# Side-chain chemistry of a minibinder against an Anopheles globin

A largely helical protein surface that mixes nonpolar, polar and charged side chains poses a double problem: a binder must cover the exposed hydrocarbon while giving any polar group it buries a replacement for the water it loses. Here the surface belongs to a globin domain-containing protein from Anopheles, and the design is a 67-residue minibinder. All structures and binding outcomes below are computed predictions, unsupported by any affinity measurement.

Target sequence: MADSTGLSAAEKISLFSAWGLIRKDLDVHGRNMLLLLFQKYPHYTDYFDFTDDTKADSLVDNKSLFAQSIHIVKALGSLIEYGLKDTRLFHETLKRIARWHEQRNVYGCDVLIIGEVMLTYLTQTLGRQTPAMLGDAFQKLFQTISYRFPAGPAE

Starting binder: SSASNLTPDEIARFQPAVERAASEEPPSEEQLRIIARYFRGLGNDQGLDLVRELFGISPEELADLLR

Here is the predicted structure of the unmutated complex.
């Protein structure tokens, strides 16, 4: 049975398994997730300010990108590792994440796209260690997150 | 750690054990043991805490599962 996070016990366990496998190198994985997002959906580079790191030769070496990627994976990690064990904390944490994105033109559809890209990255990275329910778990998690964001422009 | 102490068989047994434990009332010790040892083998303390919360097991019961 799913709770107010949208996930069943089995899906939560799958998420904790996958997150535990990547947690030691979240800085690398966060950067690579954003790079994959830009590869698949190049217009998302417009959402990030890379110009603050004037010494970077490429996006791979860009410290502003790196700092922003850390924010993303830490926010997601909070929802997974703390929020999925405590649904009241989950929803309070999610409200804070959504409020941080106010006035940044991030909509529910953008959340779903980021979730799809992160899932693709995790599946490629974990290979045969990918939990069988990770896909369902990620889709449901990001659907729940997306409901806290505006559905589109002029919402 | 990123270097897993898990065999391929232990990895393969994880997901079926999760599905069975989630559908049983109460979950069998065998399924809980497989799940707990999987998280311990990964060094995933957060996963062990999740197992305790989801299945209502005590710290003593978790210790017994991990023996």
């Amino acid at each position: 049975m799913a709770d107010s996070t949208g996930l069943s016990a089995a899906e939560k366990i799958s998420l904790f398994s996958a997150w535990g496998l990547i947690r030691k190198d979240l800085d690398v994985h966060g950067r690579n997730m954003l790079l994959l997002l830009f590869q698949k959906y190049p217009h998302y580079t417009d959402y990030f300010d890379f110009t603050d790191d004037t010494k970077a030769d490429s996006l791979v070496d860009n410290k502003s990108l790196f700092a922003q990627s850390i924010h993303i994976v830490k926010a997601l990690g909070s929802l997974i590792e703390y929020g999925l064990k405590d649904t009241r904390l989950f929803h309070e944490t999610l409200k804070r994440i959504a409020r941080w994105h106010e006035q940044r033109n991030v909509y529910g559809c953008d959340v779903l796209i980021i979730g799809e890209v992160m899932l693709t990255y995790l599946t490629q990275t974990l290979g045969r260690q990918t939990p069988a329910m990770l896909g369902d778990a990620f889709q449901k998690l990001f659907q729940t997150i997306s409901y806290r964001f505006p559905a589109g422009p002029a919402e | 750690s990123s270097a897993s102490n898990l065999t391929p068989d232990e990895i393969a047994r994880f997901q079926p054990a999760v599905e069975r434990a989630a559908s049983e009332e109460p979950p069998s010790e065998e399924q809980l043991r497989i799940i707990a040892r999987y998280f311990r083998g990964l060094g995933n303390d957060q996963g062990l805490d999740l197992v305790r919360e989801l299945f209502g097991i005590s710290p003593e019961e978790l210790a017994d599962l991990l023996r």

In the starting model, the binder's first helix meets target Ala10, Ile13, Ser17 and Ala132. Its second lies against Ile13, Phe16, Ser17 and Leu21, and its third reaches Ala9, Lys12, Ile13, Phe16, Glu81 and Lys85. Every mutation is made in the binder and compared with the parent sequence, the best design up to that trial.

## 1. Q15I and Y38Q

Together, Q15I and Y38Q are predicted to impair binding severely. In the parent, binder Gln15 rests against target Ala132, and binder Tyr38 hydrogen-bonds to target Ser17. The variant cannot be placed reliably. The shorter glutamine may fail to reach the serine, or branched isoleucine may fit poorly, but the effects cannot be separated. The parent stays.

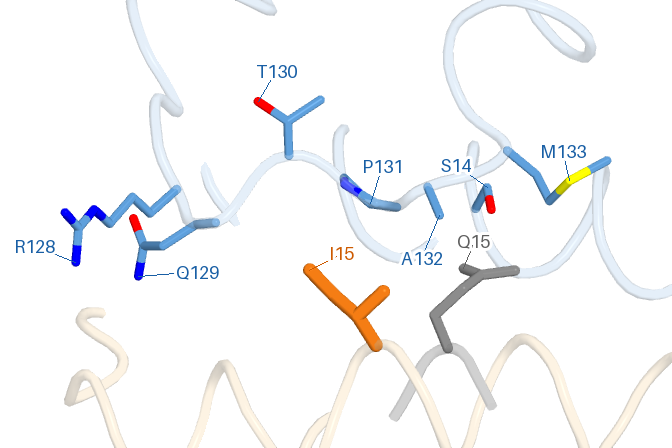
Q15I near target Pro131, Ala132 and Met133, with the old side chain gray, the new one orange and target residues blue. In every panel, a dashed line is a polar contact in that particular model; some don't hold up in repeat predictions, and the text doesn't count them.

## 2. Q46L

Q46L underperforms in silico and is dropped. Binder Gln46, in the third helix, contacts target Phe16 and Glu81 and hydrogen-bonds to Lys85. Leucine keeps the Phe16 and Glu81 contacts and reaches Arg23, but cannot form the hydrogen bond. In this parent, trading an amide for hydrocarbon among charged neighbors may cost more than it returns.

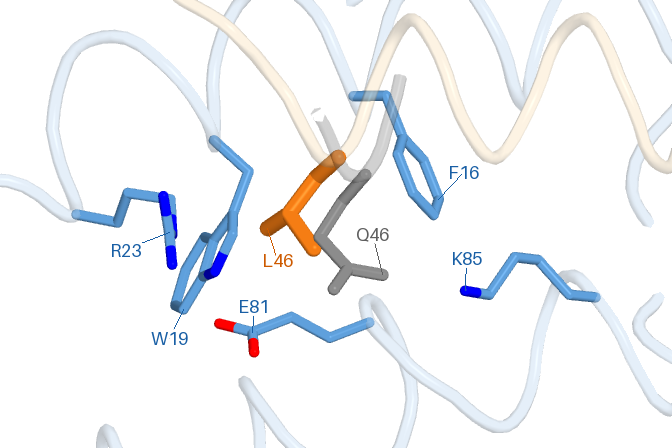
Q46L among target Phe16, Arg23, Glu81 and Lys85.

## 3. S1M and L54V

With S1M and L54V, predicted binding is improved, and the variant becomes the parent sequence. Binder Ser1 only grazes target Lys24, and methionine finds no lasting partner. In the third helix, Val54 retains leucine's contacts with target Ala9 and Ile13 and adds Lys12.

Elsewhere, binder Asn44 settles against target Phe16, and Gln46 contacts and hydrogen-bonds to Tyr82. Binder Gln15 leaves Ala132, Leu42 leaves Leu21, and Tyr38 loses its bond to Ser17. The smaller valine may let the helix seat differently, although neither mutation is tested alone.

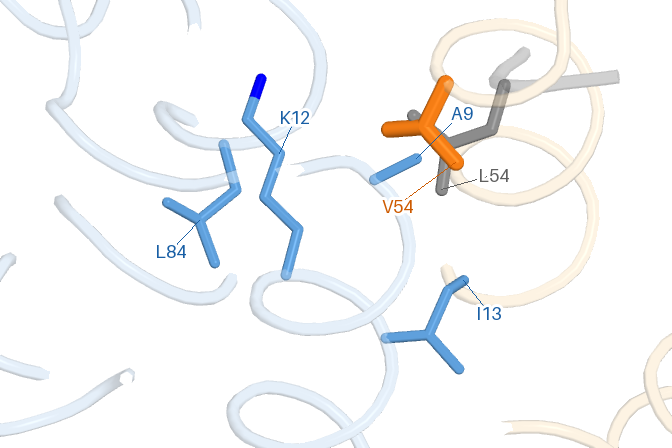
L54V beside target Ala9, Lys12 and Ile13.

## 4. Y38F

Y38F is much less likely to bind, by the model, and is discarded. Binder Tyr38, in the second helix, now only brushes target Leu21, whereas phenylalanine lies against Ser17. The first helix gains contacts with target Ser14 and Gln129, and binder Leu42 meets Gly20, but the third helix loses contacts with Ala9, Lys12 and Lys85. Removing the hydroxyl may therefore alter how the whole binder sits, even though it has no direct partner on the target.

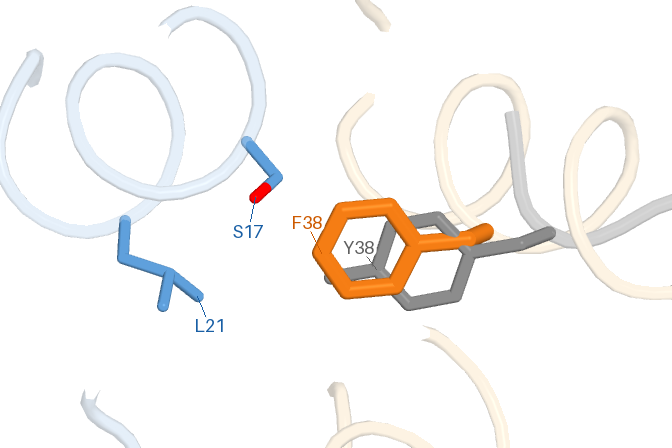
Y38F near target Ser17 and Leu21.

## 5. V51N and E53N

V51N with E53N sharply reduces predicted binding, so the parent is retained. Both lie in the third helix, where binder Val51 skims target Ile13 and Glu53 lies against Lys85. No dependable complex emerges for the variant. The pair puts an amide beside a nonpolar residue and removes a negative charge beside a lysine. Asparagine also favors helices poorly, so several causes are plausible.

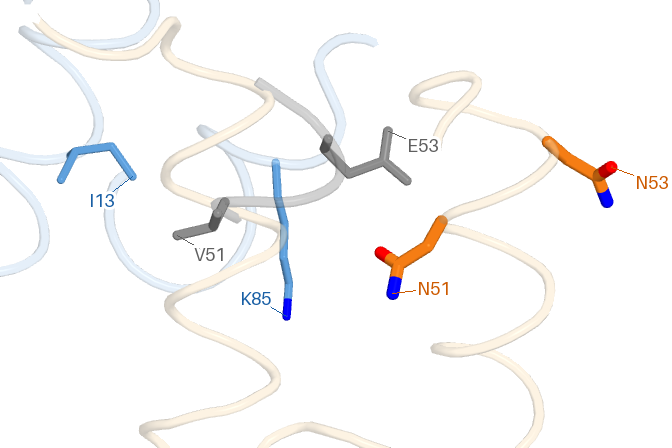
V51N and E53N overlaid on the parent's pose, with target Ile13 and Lys85.

## 6. N44L and Q46F

The combination of N44L and Q46F underperforms badly in silico and is not kept. At binder loop position 44, leucine gives up asparagine's contact with target Phe16 for Gly20 and Arg23. Phe46 still meets Phe16, but trades Tyr82 and its hydrogen bond for Glu81. Binder Gln15 regains Ala132, while Phe55 loses Ala9. Placing nonpolar groups against both an arginine and a glutamate may shield those charges from water without compensation.

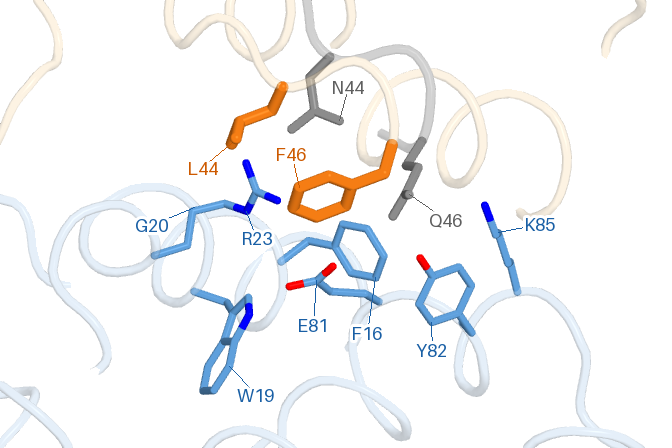
N44L and Q46F among target Phe16, Gly20, Arg23, Glu81 and Tyr82.

## 7. E19F and I35Y

E19F and I35Y jointly bring a large drop in predicted binding, leaving the parent in place. Binder Glu19, in the first helix, has only glancing contact with target Ala132 and Met133, as does Ile35, in the second, with Ile13. The variant's position on the target is uncertain. Either ring might crowd the interface or the binder's own helices.

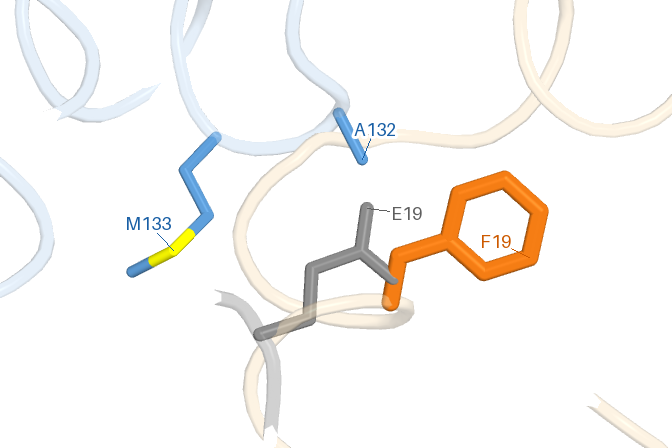
E19F overlaid on the parent's pose, near target Ala132 and Met133.

## 8. F39D

F39D is predicted to impair binding greatly and is set aside. Binder Phe39 extends from the second helix over target Ile13, Phe16 and Ser17, and with aspartate there the model finds no convincing arrangement. The likely cost is twofold: a broad nonpolar contact disappears, and a carboxylate would have to shed water beside residues that cannot balance its charge.

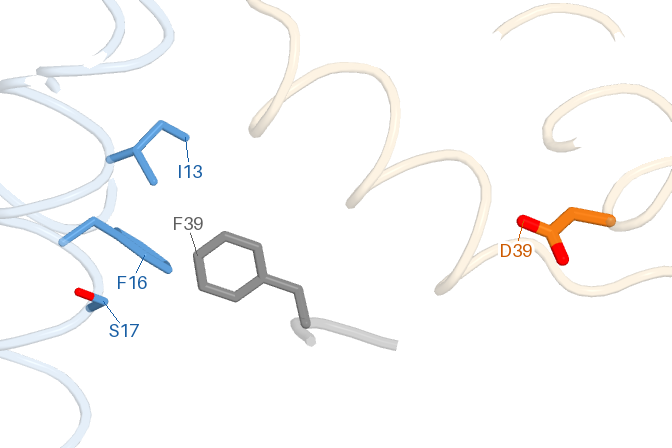
F39D overlaid on the parent's pose, with target Ile13, Phe16 and Ser17.

## 9. I35M

I35M outperforms the parent in silico and replaces it. Isoleucine and methionine at this second-helix position both lie at the very edge of contact with target Ile13, so the contacts do not explain the gain. Methionine is unbranched, flexible and comfortable in helices, and may fit better within the binder itself.

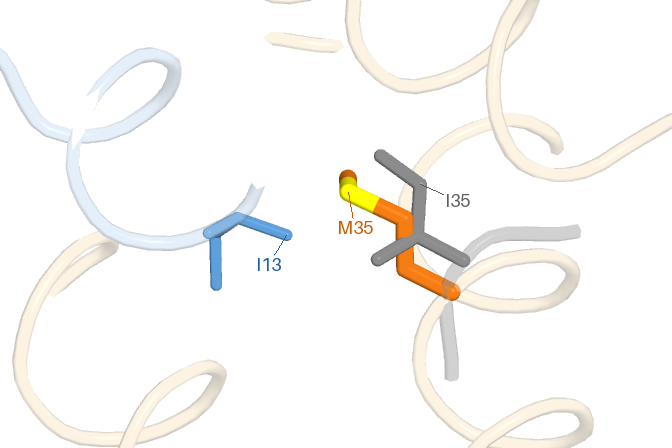
I35M near target Ile13.

## 10. D49E

After D49E, predicted binding is essentially unchanged, and the parent keeps its aspartate. Binder Asp49, in the third helix, forms a salt bridge with target Lys85, whereas the longer glutamate simply lies against it. Binder Gln46 meanwhile switches its hydrogen bond from Tyr82 to Lys85. The lysine thus retains a polar partner, which may explain the even exchange.

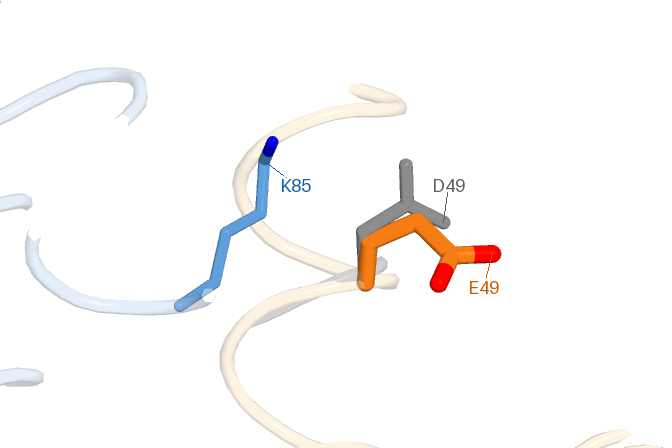
D49E beside target Lys85.

## 11. Q15F and E53V

A variant carrying Q15F and E53V is less likely to bind, by the model, and neither mutation is adopted. Binder Gln15 now rests against target Pro131; phenylalanine keeps that contact and adds Ser17. Val53 still touches Lys85, without glutamate's complementary charge. Binder Glu19 gains Met133, but Phe39 loses Ser17. Either the added bulk or the lost charge could be responsible.

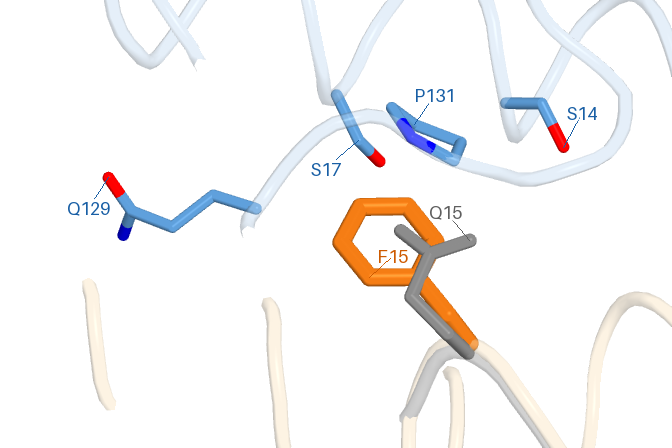
Q15F near target Ser14, Ser17 and Pro131.

## 12. Q15F

Q15F alone also reduces predicted binding, so the parent stands. The ring again contacts target Ser17 as well as glutamine's partner Pro131, and binder Glu19 again reaches Met133. This mutation is therefore unfavorable without E53V, despite the added contacts. A flexible amide probably suits the space beside a serine hydroxyl better than a rigid ring does.

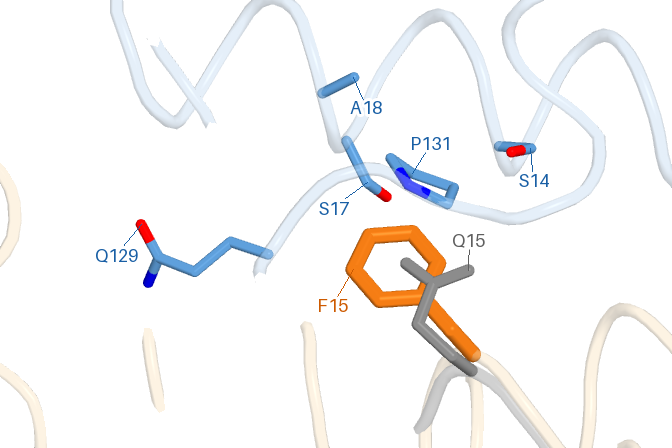
Q15F on its own, with target Ser14, Ser17 and Pro131.

## 13. Q15Y and F39Y

Pairing Q15Y with F39Y is predicted to impair binding, and the parent is unchanged. Binder Tyr15, like phenylalanine, adds target Ser17 to the Pro131 contact. Tyr39 preserves the contacts with Ile13 and Phe16 and turns the Ser17 contact into a hydrogen bond. Given trial 12, the ring at position 15 is a reasonable suspect, and the effect of F39Y alone remains unknown.

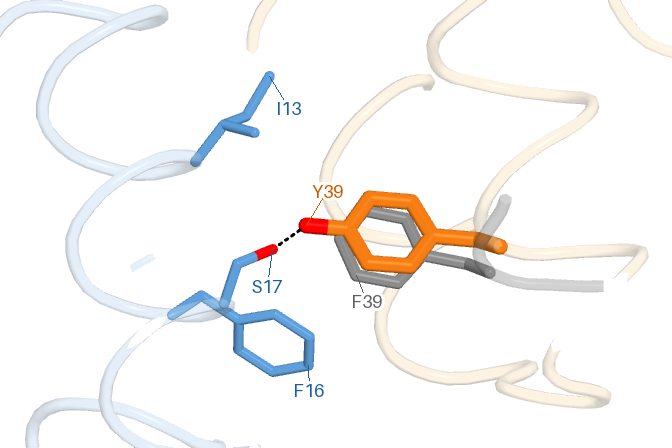
F39Y against target Ile13, Phe16 and Ser17.

## 14. E25L

E25L falls far below the parent in silico and is abandoned. Glutamate and leucine in this binder loop both scarcely reach target Met1, yet the binder shifts. Its Phe14 leaves target Ile13 and Ser17, and Val18 leaves Ala10. Binder Pro8 and Ile11 instead meet Gln129 and Leu21, and Asp9 forms a salt bridge with Arg128. These new contacts apparently cannot replace the old ones, though nothing local explains the movement.

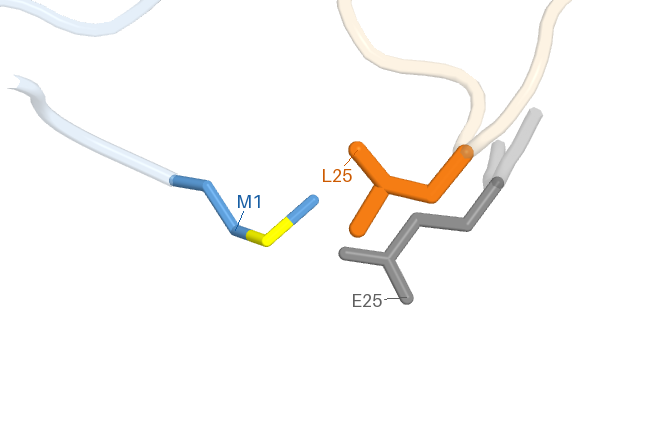
E25L near target Met1.

## 15. G47L

With G47L, the design is far less likely to bind, by the model, and glycine is retained. Binder Gly47, in the third helix, lies just within reach of target Phe16, and the leucine variant has no well-defined placement. Glycine's lack of a side chain probably permits a close approach that leucine obstructs.

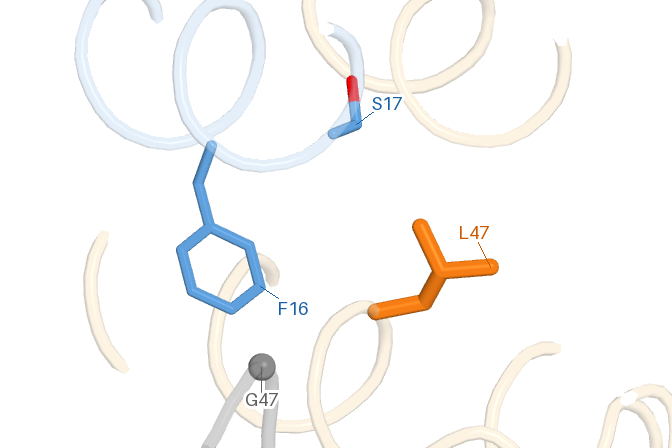
G47L overlaid on the parent's pose, near target Phe16 and Ser17.

## 16. A22F and F39W

A22F combined with F39W leaves predicted binding greatly reduced, and both are dropped. In the parent, first-helix Ala22 contacts target Met133, while Phe39 covers Ile13, Phe16 and Ser17. The variant cannot be positioned with confidence. Each mutation enlarges a side chain already touching the target, so crowding at either site is plausible.

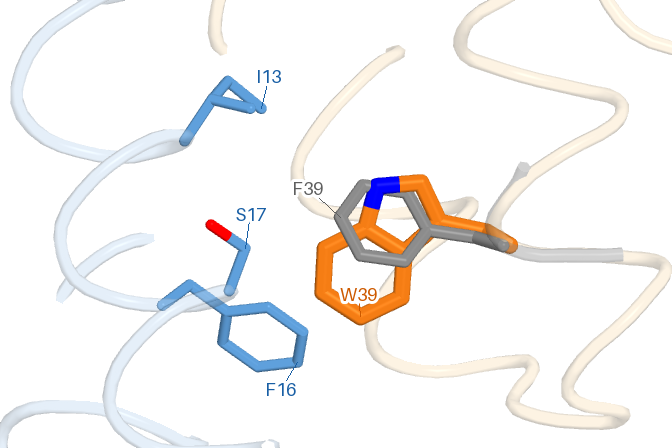
F39W overlaid on the parent's pose, with target Ile13, Phe16 and Ser17.

## 17. N44D and Q46L

N44D together with Q46L is predicted to improve binding, and both are carried forward. Binder Asp44 keeps asparagine's contact with target Phe16 and adds a salt bridge to Arg23. Leu46 lies against Phe16 and Tyr82, giving up glutamine's hydrogen bond to the tyrosine.

Q46L alone underperforms in trial 2, which makes the salt bridge an attractive explanation. However, that trial uses a different parent, in which leucine faces Arg23 and Glu81. Here its aromatic neighbors may suit it better, so neither mutation can take sole credit.

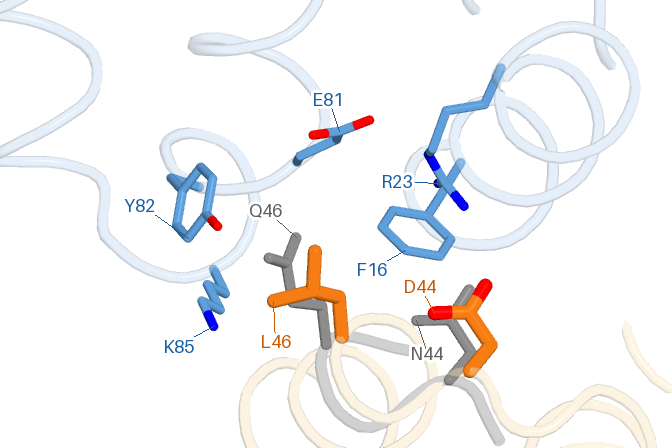
N44D and Q46L among target Phe16, Arg23 and Tyr82.

## The resulting design and what the target favors

The best design overall is that of trial 17, carrying S1M, I35M, N44D, Q46L and L54V. Its interface is modelled confidently, and it is far more likely to bind, by the model, than the starting sequence.

Final binder: MSASNLTPDEIARFQPAVERAASEEPPSEEQLRIMARYFRGLGDDLGLDLVREVFGISPEELADLLR

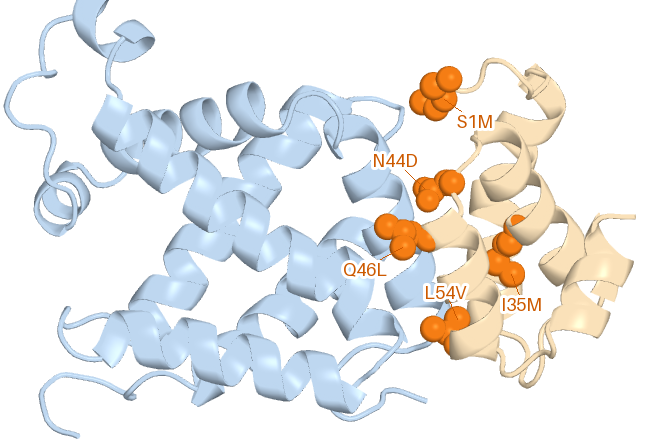
The final complex, with the target pale blue, the binder pale orange and side chains that differ from the start as orange spheres.

The predictions favor a nonpolar center over target Ile13 and Phe16. Binder Phe14, Val18, Phe39, Leu50, Val51, Val54 and Phe55 surround the isoleucine, while Phe39, Leu46 and Leu50 cover the phenylalanine. Close fit appears to matter, favoring small residues at binder positions 22 and 47 and valine at 54, although only position 47 is tested alone.

Around this center, the predictions favor complementary polar groups: binder Asp44 facing target Arg23, either acidic residue at position 49 and Glu53 facing Lys85, and Gln15 hydrogen-bonding to Ser17 beside Pro131. Leucine at 46 is supported only alongside Asp44. Binder Glu25, Met35 and Tyr38 are also preferred, despite little direct contact.

The models argue against aspartate at binder position 39, an aromatic ring at 15, bulk at 47, and making both 44 and 46 nonpolar. On this surface, they favor a snug hydrophobic center with polar partners kept at its rim.